The starting design is an 83-residue minibinder against a DUF861 domain-containing protein from an unclassified Microbacteriaceae bacterium.

Target: MNKARVNLYETADSGITDIMEGPWKAIQVVALEPLATTSLTTQGEEHCVFTVEGTATVNEPDGRSWQFSKGDTVSLPLGGTCTITAGPNGFRYLIISMRVD

Starting design: MIKSGSYKYLGSESSKSKWAKLFDELEGLGIRIRVSEEGNMEVIPDPGKFSSDEEIEEALEKLREKYPDFRDFIDMQIEVLRQ

This is the structural model for those sequences.
């Protein structure tokens, strides 16, 4: 019927640029296994992470860390680097990647 | 739920993007945007902050004018409120 009812799991990856004009490069759903670790870095992009399920610890190279839980939204700046480590029940998130400029 | 979910910016103090500024303004207005477990967008106003959905829409329309790069994202949130 309309774009407001789009399920993001169904339109993840390349589908978002067909329905939403803007600086979007990608929208992805990621599921990390319990205790798994991944890294996020940017090359002319910024990322916005919506926590959907589970928990995570996010660490920056300078030693700062944050806990993410259901409902948190996190923006990662241009040139930012962090690691995401899933909690004991895993971590599911939706990530929007955007062009800078 | 009063403290369910928050917005965080993990950038250094030296830079803040237009996207981050938009979300700072949303937080200041008392509007939270989430993604449900089912993958749907949700627009959640702070309790008692708005008298009607029209007030929320008006606030979002002002942000739409201020952040034209994100107009379709903002329009998506307005449509969520209408349903």
């Amino acid at each position: 019927m309309n774009k407001a009812r789009v399920n993001l799991y169904e339109t993840a990856d390349s589908g978002i640029t067909d329905i939403m004009e803007g600086p979007w490069k990608a929208i992805q759903v990621v599921a990390l296994e319990p205790l798994a670790t991944t890294s996020l870095t940017t090359q002319g992009e910024e990322h916005c992470v919506f926590t959907v399920e589970g928990t995570a610890t996010v660490n920056e190279p300078d030693g700062r860390s944050w806990q993410f839980s259901k409902g948190d939204t996190v923006s990662l700046p241009l040139g930012g680097t962090c690691t995401i480590t899933a909690g004991p029940n895993g971590f599911r998130y939706l990530i929007i990647s955007m062009r800078v400029d | 739920m009063i403290k369910s979910g928050s917005y965080k910016y993990l950038g250094s103090e030296s830079s803040k993007s237009k996207w981050a500024k938009l979300f700072d303004e949303l937080e200041g207005l008392g509007i939270r945007i989430r993604v449900s477990e089912e993958g749907n967008m949700e627009v959640i106003p702070d309790p008692g902050k708005f008298s009607s959905d029209e007030e929320i829409e008006e606030a979002l329309e002002k942000l739409r004018e201020k952040y034209p790069d994100f107009r379709d994202f903002i329009d998506m949130q307005i449509e969520v409120l209408r349903q």

The binder's first strand pairs with the target strand carrying Thr73 and Ser75. Binder Trp19, in the first helix, rests against target Trp24, Cys48 and Met98, while the third helix lies over target Met20, Glu21 and Trp24. Every structure and every effect on binding here comes from computation, not experiment. Mutations are always in the binder, and the starting design is the first lead.

## Round 1

Q: Ile33, in the second strand, grazes target Phe50 and Thr73. Loop residue Glu37 forms a salt bridge with target Lys70 and a backbone hydrogen bond with target Tyr9. Is binding preserved with Ile33 to Leu and Glu37 to Trp?

A: No, predicted binding is reduced. Leu33 packs against target Phe50, but Trp37 loses both polar links. Giving up a charge pair may be the cost, though neither mutation is tested alone.

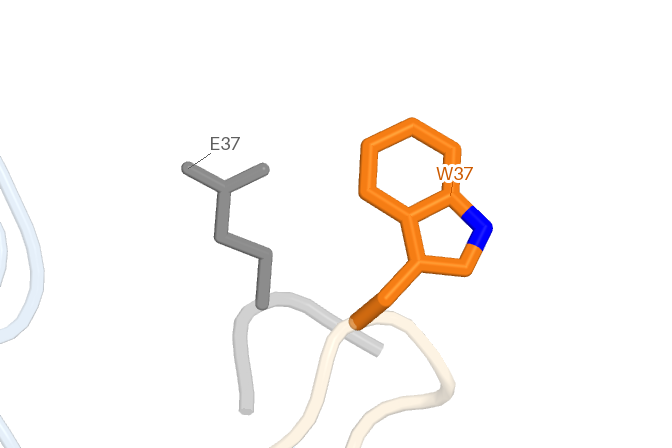
Glu37 to Trp, with the old side chain gray and the new one orange; target residues, blue in close-ups, are too distant to appear here. Only one of the repeated predictions is pictured each time, with dashes for its possible hydrogen bonds; the text counts only contacts that most of the models share.

## Round 2

Q: Ser6, just before the first strand, makes backbone hydrogen bonds with target Asp72 and Thr73. Would Ser6 to Asn be preferred over the current lead?

A: No, the two are predicted to bind about equally. Asn6 keeps only the bond to target Thr73, which suggests the other is dispensable.

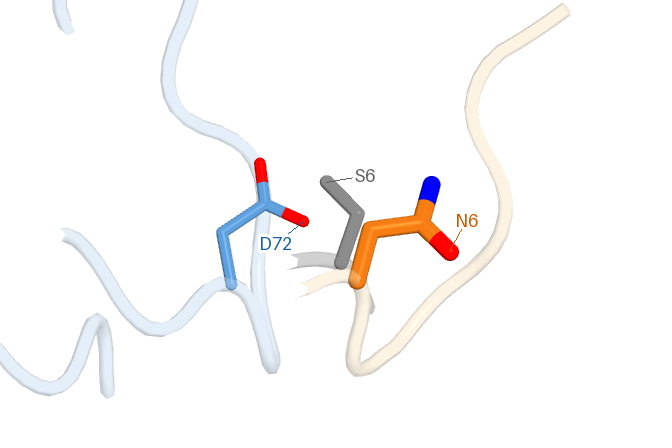
Ser6 to Asn beside target Asp72.

## Round 3

Q: Lys8, in the first strand, packs against target Trp66 and pairs with the backbone of target Thr73 and Ser75. Loop residue Glu38 hydrogen-bonds through its backbone to target Asn7. What happens with Lys8 to Arg and Glu38 to Asp?

A: Predicted binding increases, and both mutations enter the current lead. The charges and backbone bonds remain, while Arg8 leaves target Trp66. Binder Phe23 and Val35 gain packing on target Thr73 and Leu94, respectively. The fit may have improved, but neither mutation can take sole credit.

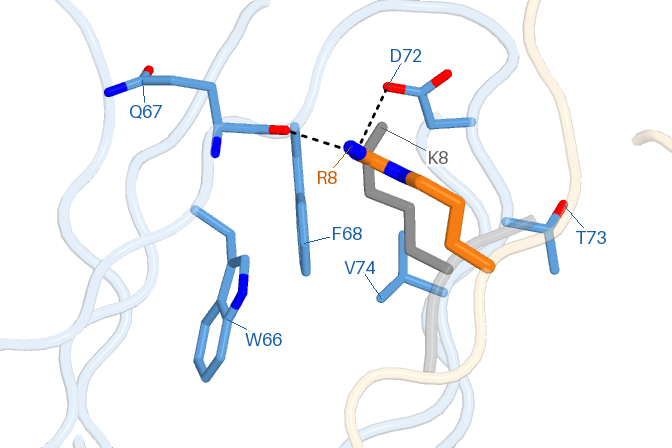
Lys8 to Arg near target Trp66, Phe68, Asp72 and Val74.

## Round 4

Q: Ser6 now bonds only to the backbone of target Thr73, and loop residue Gly48 has no lasting target contact. Does binding survive Ser6 to Asn with Gly48 to Ser?

A: It is predicted to weaken. Asn6 adds a backbone bond to target Asp72, and Ser48 stays off the target. Since Asn6 was neutral earlier, the loop may need glycine's flexibility, but the contacts do not settle this.

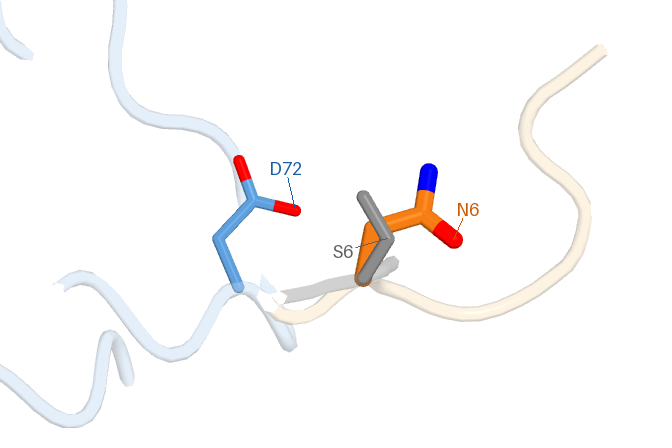
Ser6 to Asn, with target Asp72.

## Round 5

Q: Arg8 pairs with the backbone of target Thr73 and Ser75. Would Arg8 to Met be preferred?

A: No, the current lead is predicted to bind better. Met8 keeps the pairing and adds packing on target Phe68, Asp72 and Val74. Beside that acidic target residue, a positive charge may be worth more than extra packing.

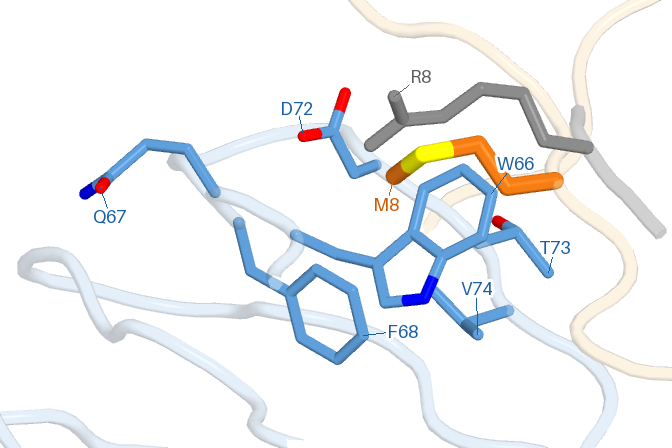
Arg8 to Met near target Phe68, Asp72 and Val74.

## Round 6

Q: Ser6 bonds to target Thr73, and Trp19 packs against target Trp24, Glu46, Cys48, Ile96 and Met98. What follows from Ser6 to Leu and Trp19 to Met?

A: Computed binding decreases. Leu6 keeps its bond and adds one to target Asp72, but Met19 packs only on target Trp24 and Met98. The slimmer chain probably underfills the pocket, although the pair does not isolate that effect.

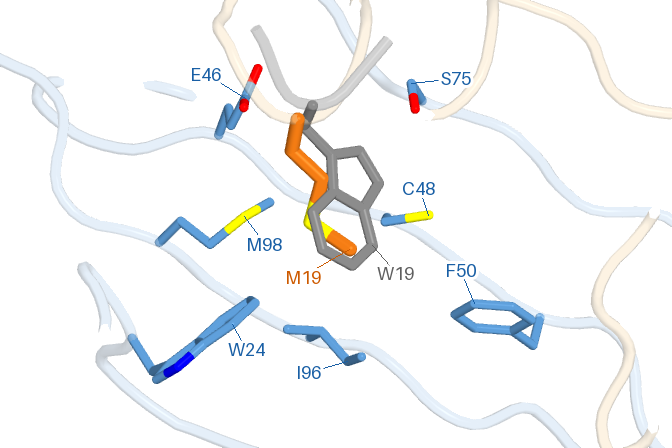
Trp19 to Met among target Trp24, Glu46, Cys48, Ile96 and Met98.

## Round 7

Q: Leu10, in the first strand, packs on target Trp66, Val74 and Pro77. Its backbone pairs with target Ser75, and that of third-strand Gly39 with target Leu8. Is binding preserved with Leu10 to Gln and Gly39 to Ser?

A: Yes, it is essentially preserved in the prediction, and the current lead stays. Both pairings hold. Gln10 packs only on target Trp66, while Ser39 gains packing on target Tyr9 and a hydrogen bond to target Arg92. Loss and gain may cancel.

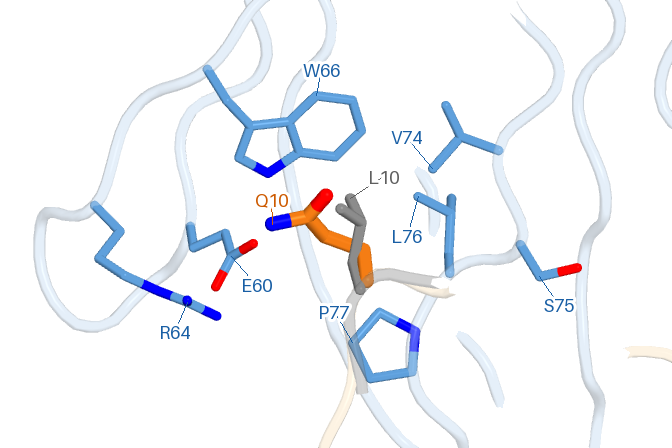
Leu10 to Gln near target Trp66, Val74 and Pro77.

## Round 8

Q: Loop residue Ser15 just brushes target Leu78. Would Ser15 to Glu be favored?

A: No, the prediction favors the current lead. Glu15 finds no steady partner, and binder Phe23 loses its packing on target Thr73. Added negative charge may suit this acidic target poorly, but the contacts give no clear explanation.

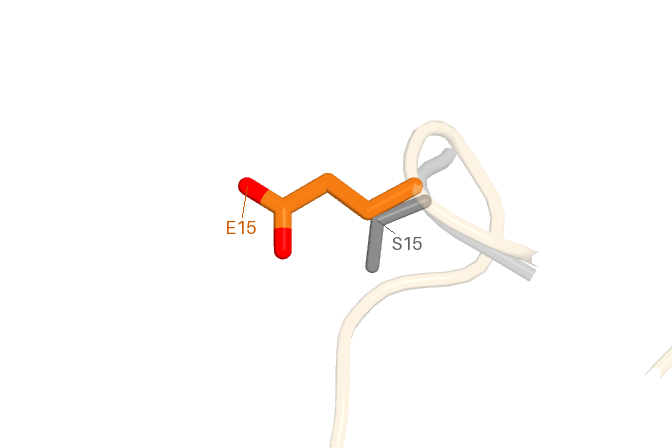
Ser15 to Glu, with no target residue near enough to draw.

## Round 9

Q: Third-strand Met41 packs on target Leu8. Binder Asp72, in the third helix, packs on target Met20 and Glu21 and hydrogen-bonds to the latter's backbone, despite their like charges. What do Met41 to Asp and Asp72 to His do?

A: Predicted binding falls sharply. His72 keeps the packing and hydrogen bond, whereas Asp41 hardly reaches target Leu8. Placing a charge on a hydrophobic patch is a plausible cause, but His72 may contribute.

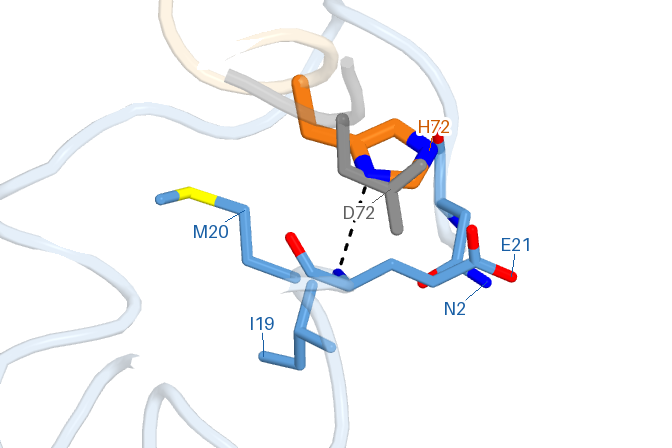
Asp72 to His beside target Ile19, Met20 and Glu21.

## Round 10

Q: Trp19 spans target Trp24, Glu46, Cys48, Ile96 and Met98. Is binding preserved with Trp19 to Leu?

A: No, it is predicted to be greatly reduced. Leu19 packs only against target Met98. As with methionine, hydrophobicity alone seems insufficient, and the pocket appears to need the broad indole ring.

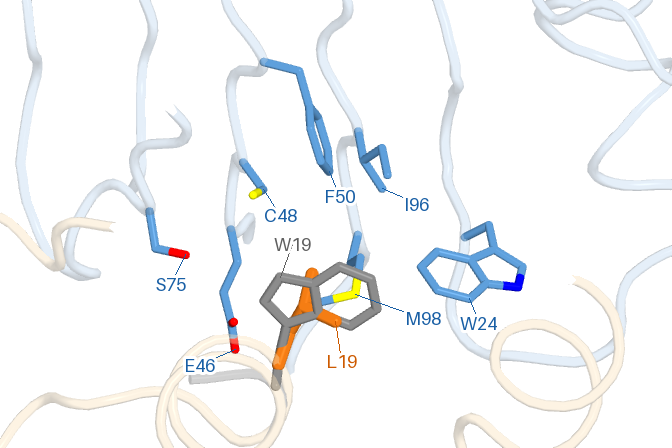
Trp19 to Leu among target Trp24, Glu46, Cys48, Ile96 and Met98.

## Round 11

Q: Arg8 pairs with target Thr73 and Ser75, and its neighbor Tyr9 packs on target Ser75. Would Arg8 to Ile with Tyr9 to Gln be preferred?

A: No, the current lead is expected to bind better. Ile8 keeps the pairing and packs on target Trp66, Phe68, Asp72 and Val74, while Gln9 only skims target Trp66 and Ser75. The result echoes Met8, though losing the tyrosine could also matter.

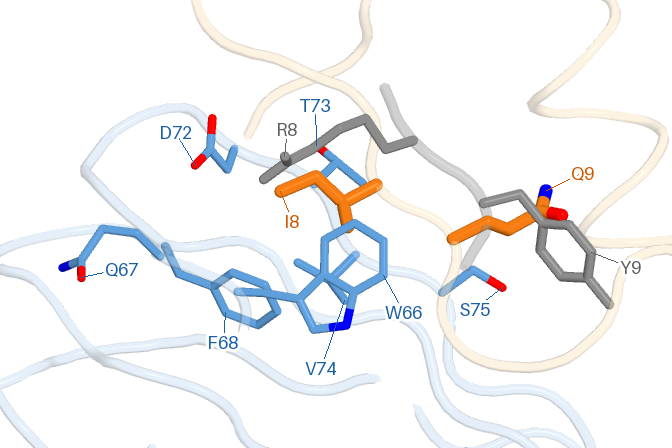
Arg8 to Ile and Tyr9 to Gln near target Trp66, Phe68, Asp72, Val74 and Ser75.

## Round 12

Q: Second-strand Ser36 lightly touches target Tyr9 and Val52. Binder Asp72 packs on target Met20 and Glu21 and bonds to the latter's backbone. What happens with Ser36 to Val and Asp72 to Asn?

A: Modelled binding drops steeply. Val36 makes the same light contacts, and Asn72 keeps the packing but loses the hydrogen bond. His72 kept that bond and also fared badly, so the aspartate's charge may matter, but both replacements come with a second mutation.

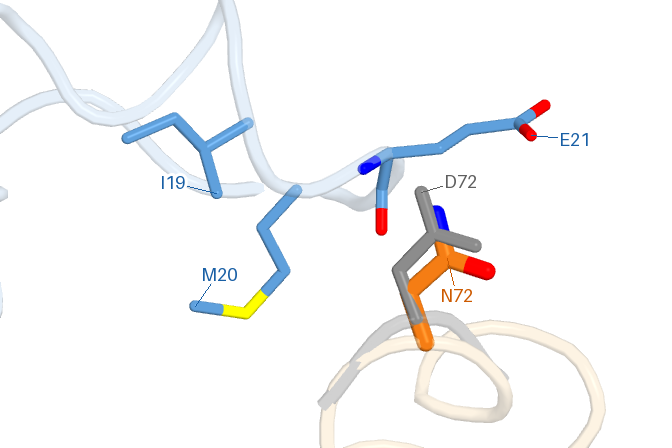
Asp72 to Asn beside target Ile19, Met20 and Glu21.

## Round 13

Q: Lys16, in the loop before the first helix, has no steady target contact. Is binding maintained with Lys16 to Asn?

A: It is predicted to be maintained and improved, so this variant becomes the current lead. Asn16 only grazes target Glu46, but binder Arg8 now packs on target Phe68, Asp72 and Val74. Binder Tyr7 lets go of target Ser75. The benefit looks indirect, perhaps through a loop shape that reseats the strand.

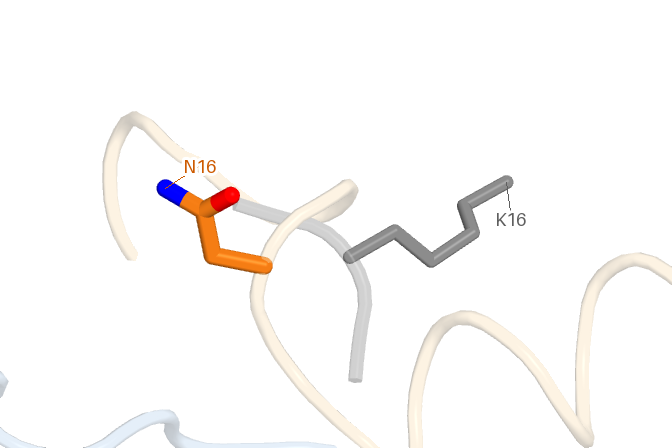
Lys16 to Asn, with no target residue within drawing range.

## Round 14

Q: Binder Tyr9 now only brushes target Trp66 and Ser75, and second-strand Arg34 packs on target Gly71. Would Tyr9 to Phe with Arg34 to Gln be preferred?

A: No, the current lead is predicted to bind far better. Phe9 packs on target Pro77 and Gln34 stays on target Gly71, but binder Arg8 loses a salt bridge with target Asp72. The first strand may have shifted, and either mutation could be responsible.

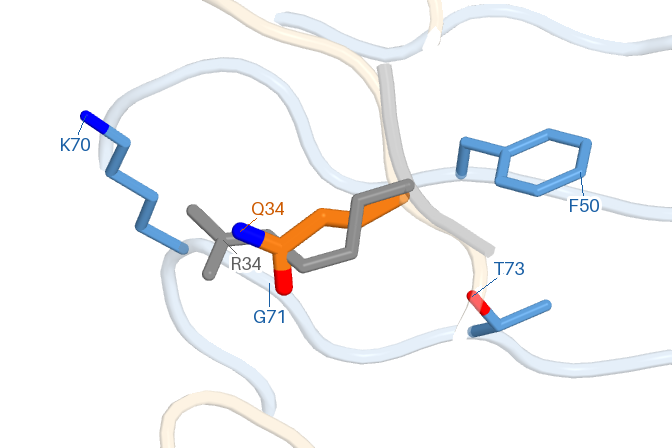
Arg34 to Gln near target Phe50, Lys70, Gly71 and Thr73.

## Round 15

Q: Starting again from binder Tyr9 and its light contacts with target Trp66 and Ser75, what does Tyr9 to Phe do alone?

A: Predicted binding decreases sharply, so this mutation could account for the previous loss. Phe9 again packs on target Pro77, while binder Arg8 loses packing on target Asp72 and Val74, and binder Leu10 leaves target Phe68. The tyrosine's hydroxyl may help position the strand, although no target hydrogen bond explains its role.

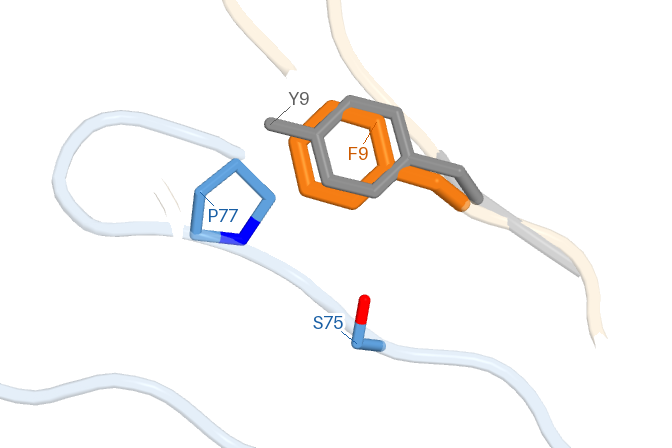
Tyr9 to Phe beside target Ser75 and Pro77.

## Round 16

Q: Ser6 makes backbone bonds with target Asp72 and Thr73, and third-strand Asn40 hydrogen-bonds to target Asn7. Is binding preserved with Ser6 to Asn and Asn40 to Asp?

A: Yes, it is predicted to be about the same, and the current lead stays. These bonds all persist, and Asp40 adds a salt bridge with target Arg5. Such a pair may gain little over the charges' interactions with water.

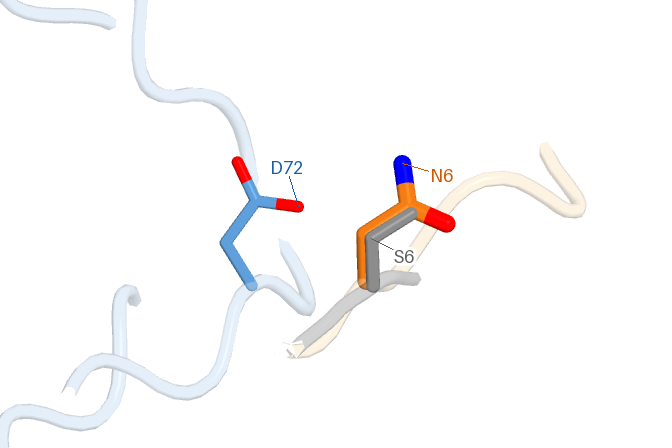
Ser6 to Asn next to target Asp72.

## Round 17

Q: Ile33 now hydrogen-bonds through its backbone to target Thr73. Would Ile33 to Val be preferred?

A: No, the prediction strongly favors the current lead. Val33 loses that bond and only grazes target Phe50 and Thr73, while binder Phe23 loses packing on target Val74 and Ser75. Isoleucine's particular shape may brace this region, since the leucine variant also fell short, albeit with a second mutation.

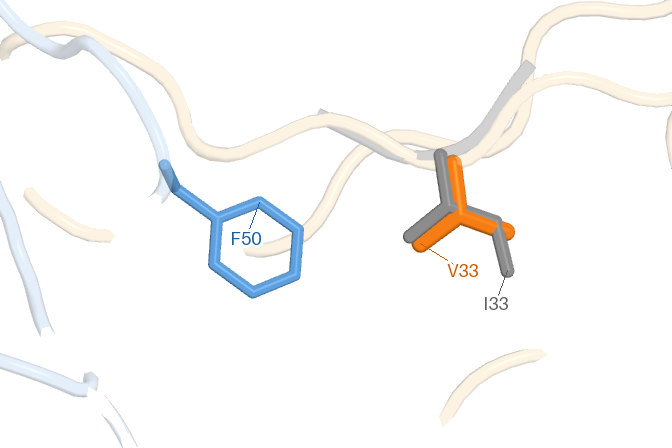
Ile33 to Val near target Phe50.

## What this target wants

The best design carries Lys8 to Arg, Glu38 to Asp and Lys16 to Asn. It is predicted to bind far better than the start, with a confidently modelled interface.

Final design: MIKSGSYRYLGSESSNSKWAKLFDELEGLGIRIRVSEDGNMEVIPDPGKFSSDEEIEEALEKLREKYPDFRDFIDMQIEVLRQ

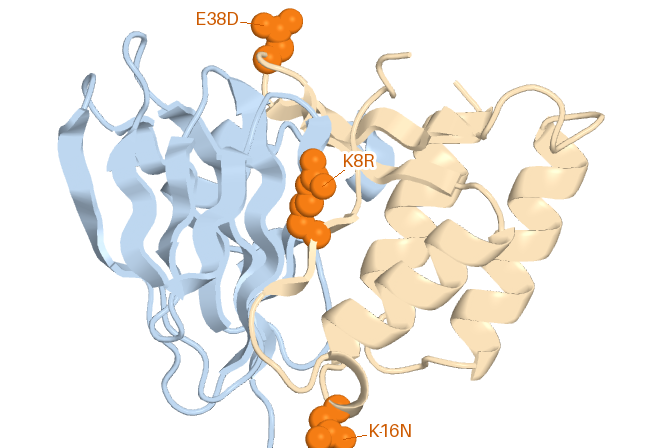
The final complex, with the target pale blue, the binder pale orange and the changed side chains as orange spheres.

The predictions favor a first strand paired with target Thr73 and Ser75. It carries arginine at binder position 8 to meet target Asp72, tyrosine at 9, and Leu10 against target Trp66, Phe68, Val74 and Leu76. They also favor tryptophan at binder position 19, filling the pocket by target Trp24, Cys48 and Ile96, along with isoleucine at 33 and asparagine over lysine at 16. Binder Phe23, Val35, Phe70, Phe73 and Met76 supply further hydrophobic packing, though none is varied.

Evidence from paired mutations, which is less certain, supports keeping binder Glu37 opposite target Lys70, a hydrophobic residue at binder position 41 against target Leu8, and aspartate at binder position 72. Binder position 6 works through its backbone and tolerates serine or asparagine.

The predictions disfavor shrinking binder Trp19 or Ile33, making position 8 hydrophobic, removing the hydroxyl from binder Tyr9, and placing glutamate at 15, even when such a change adds contacts.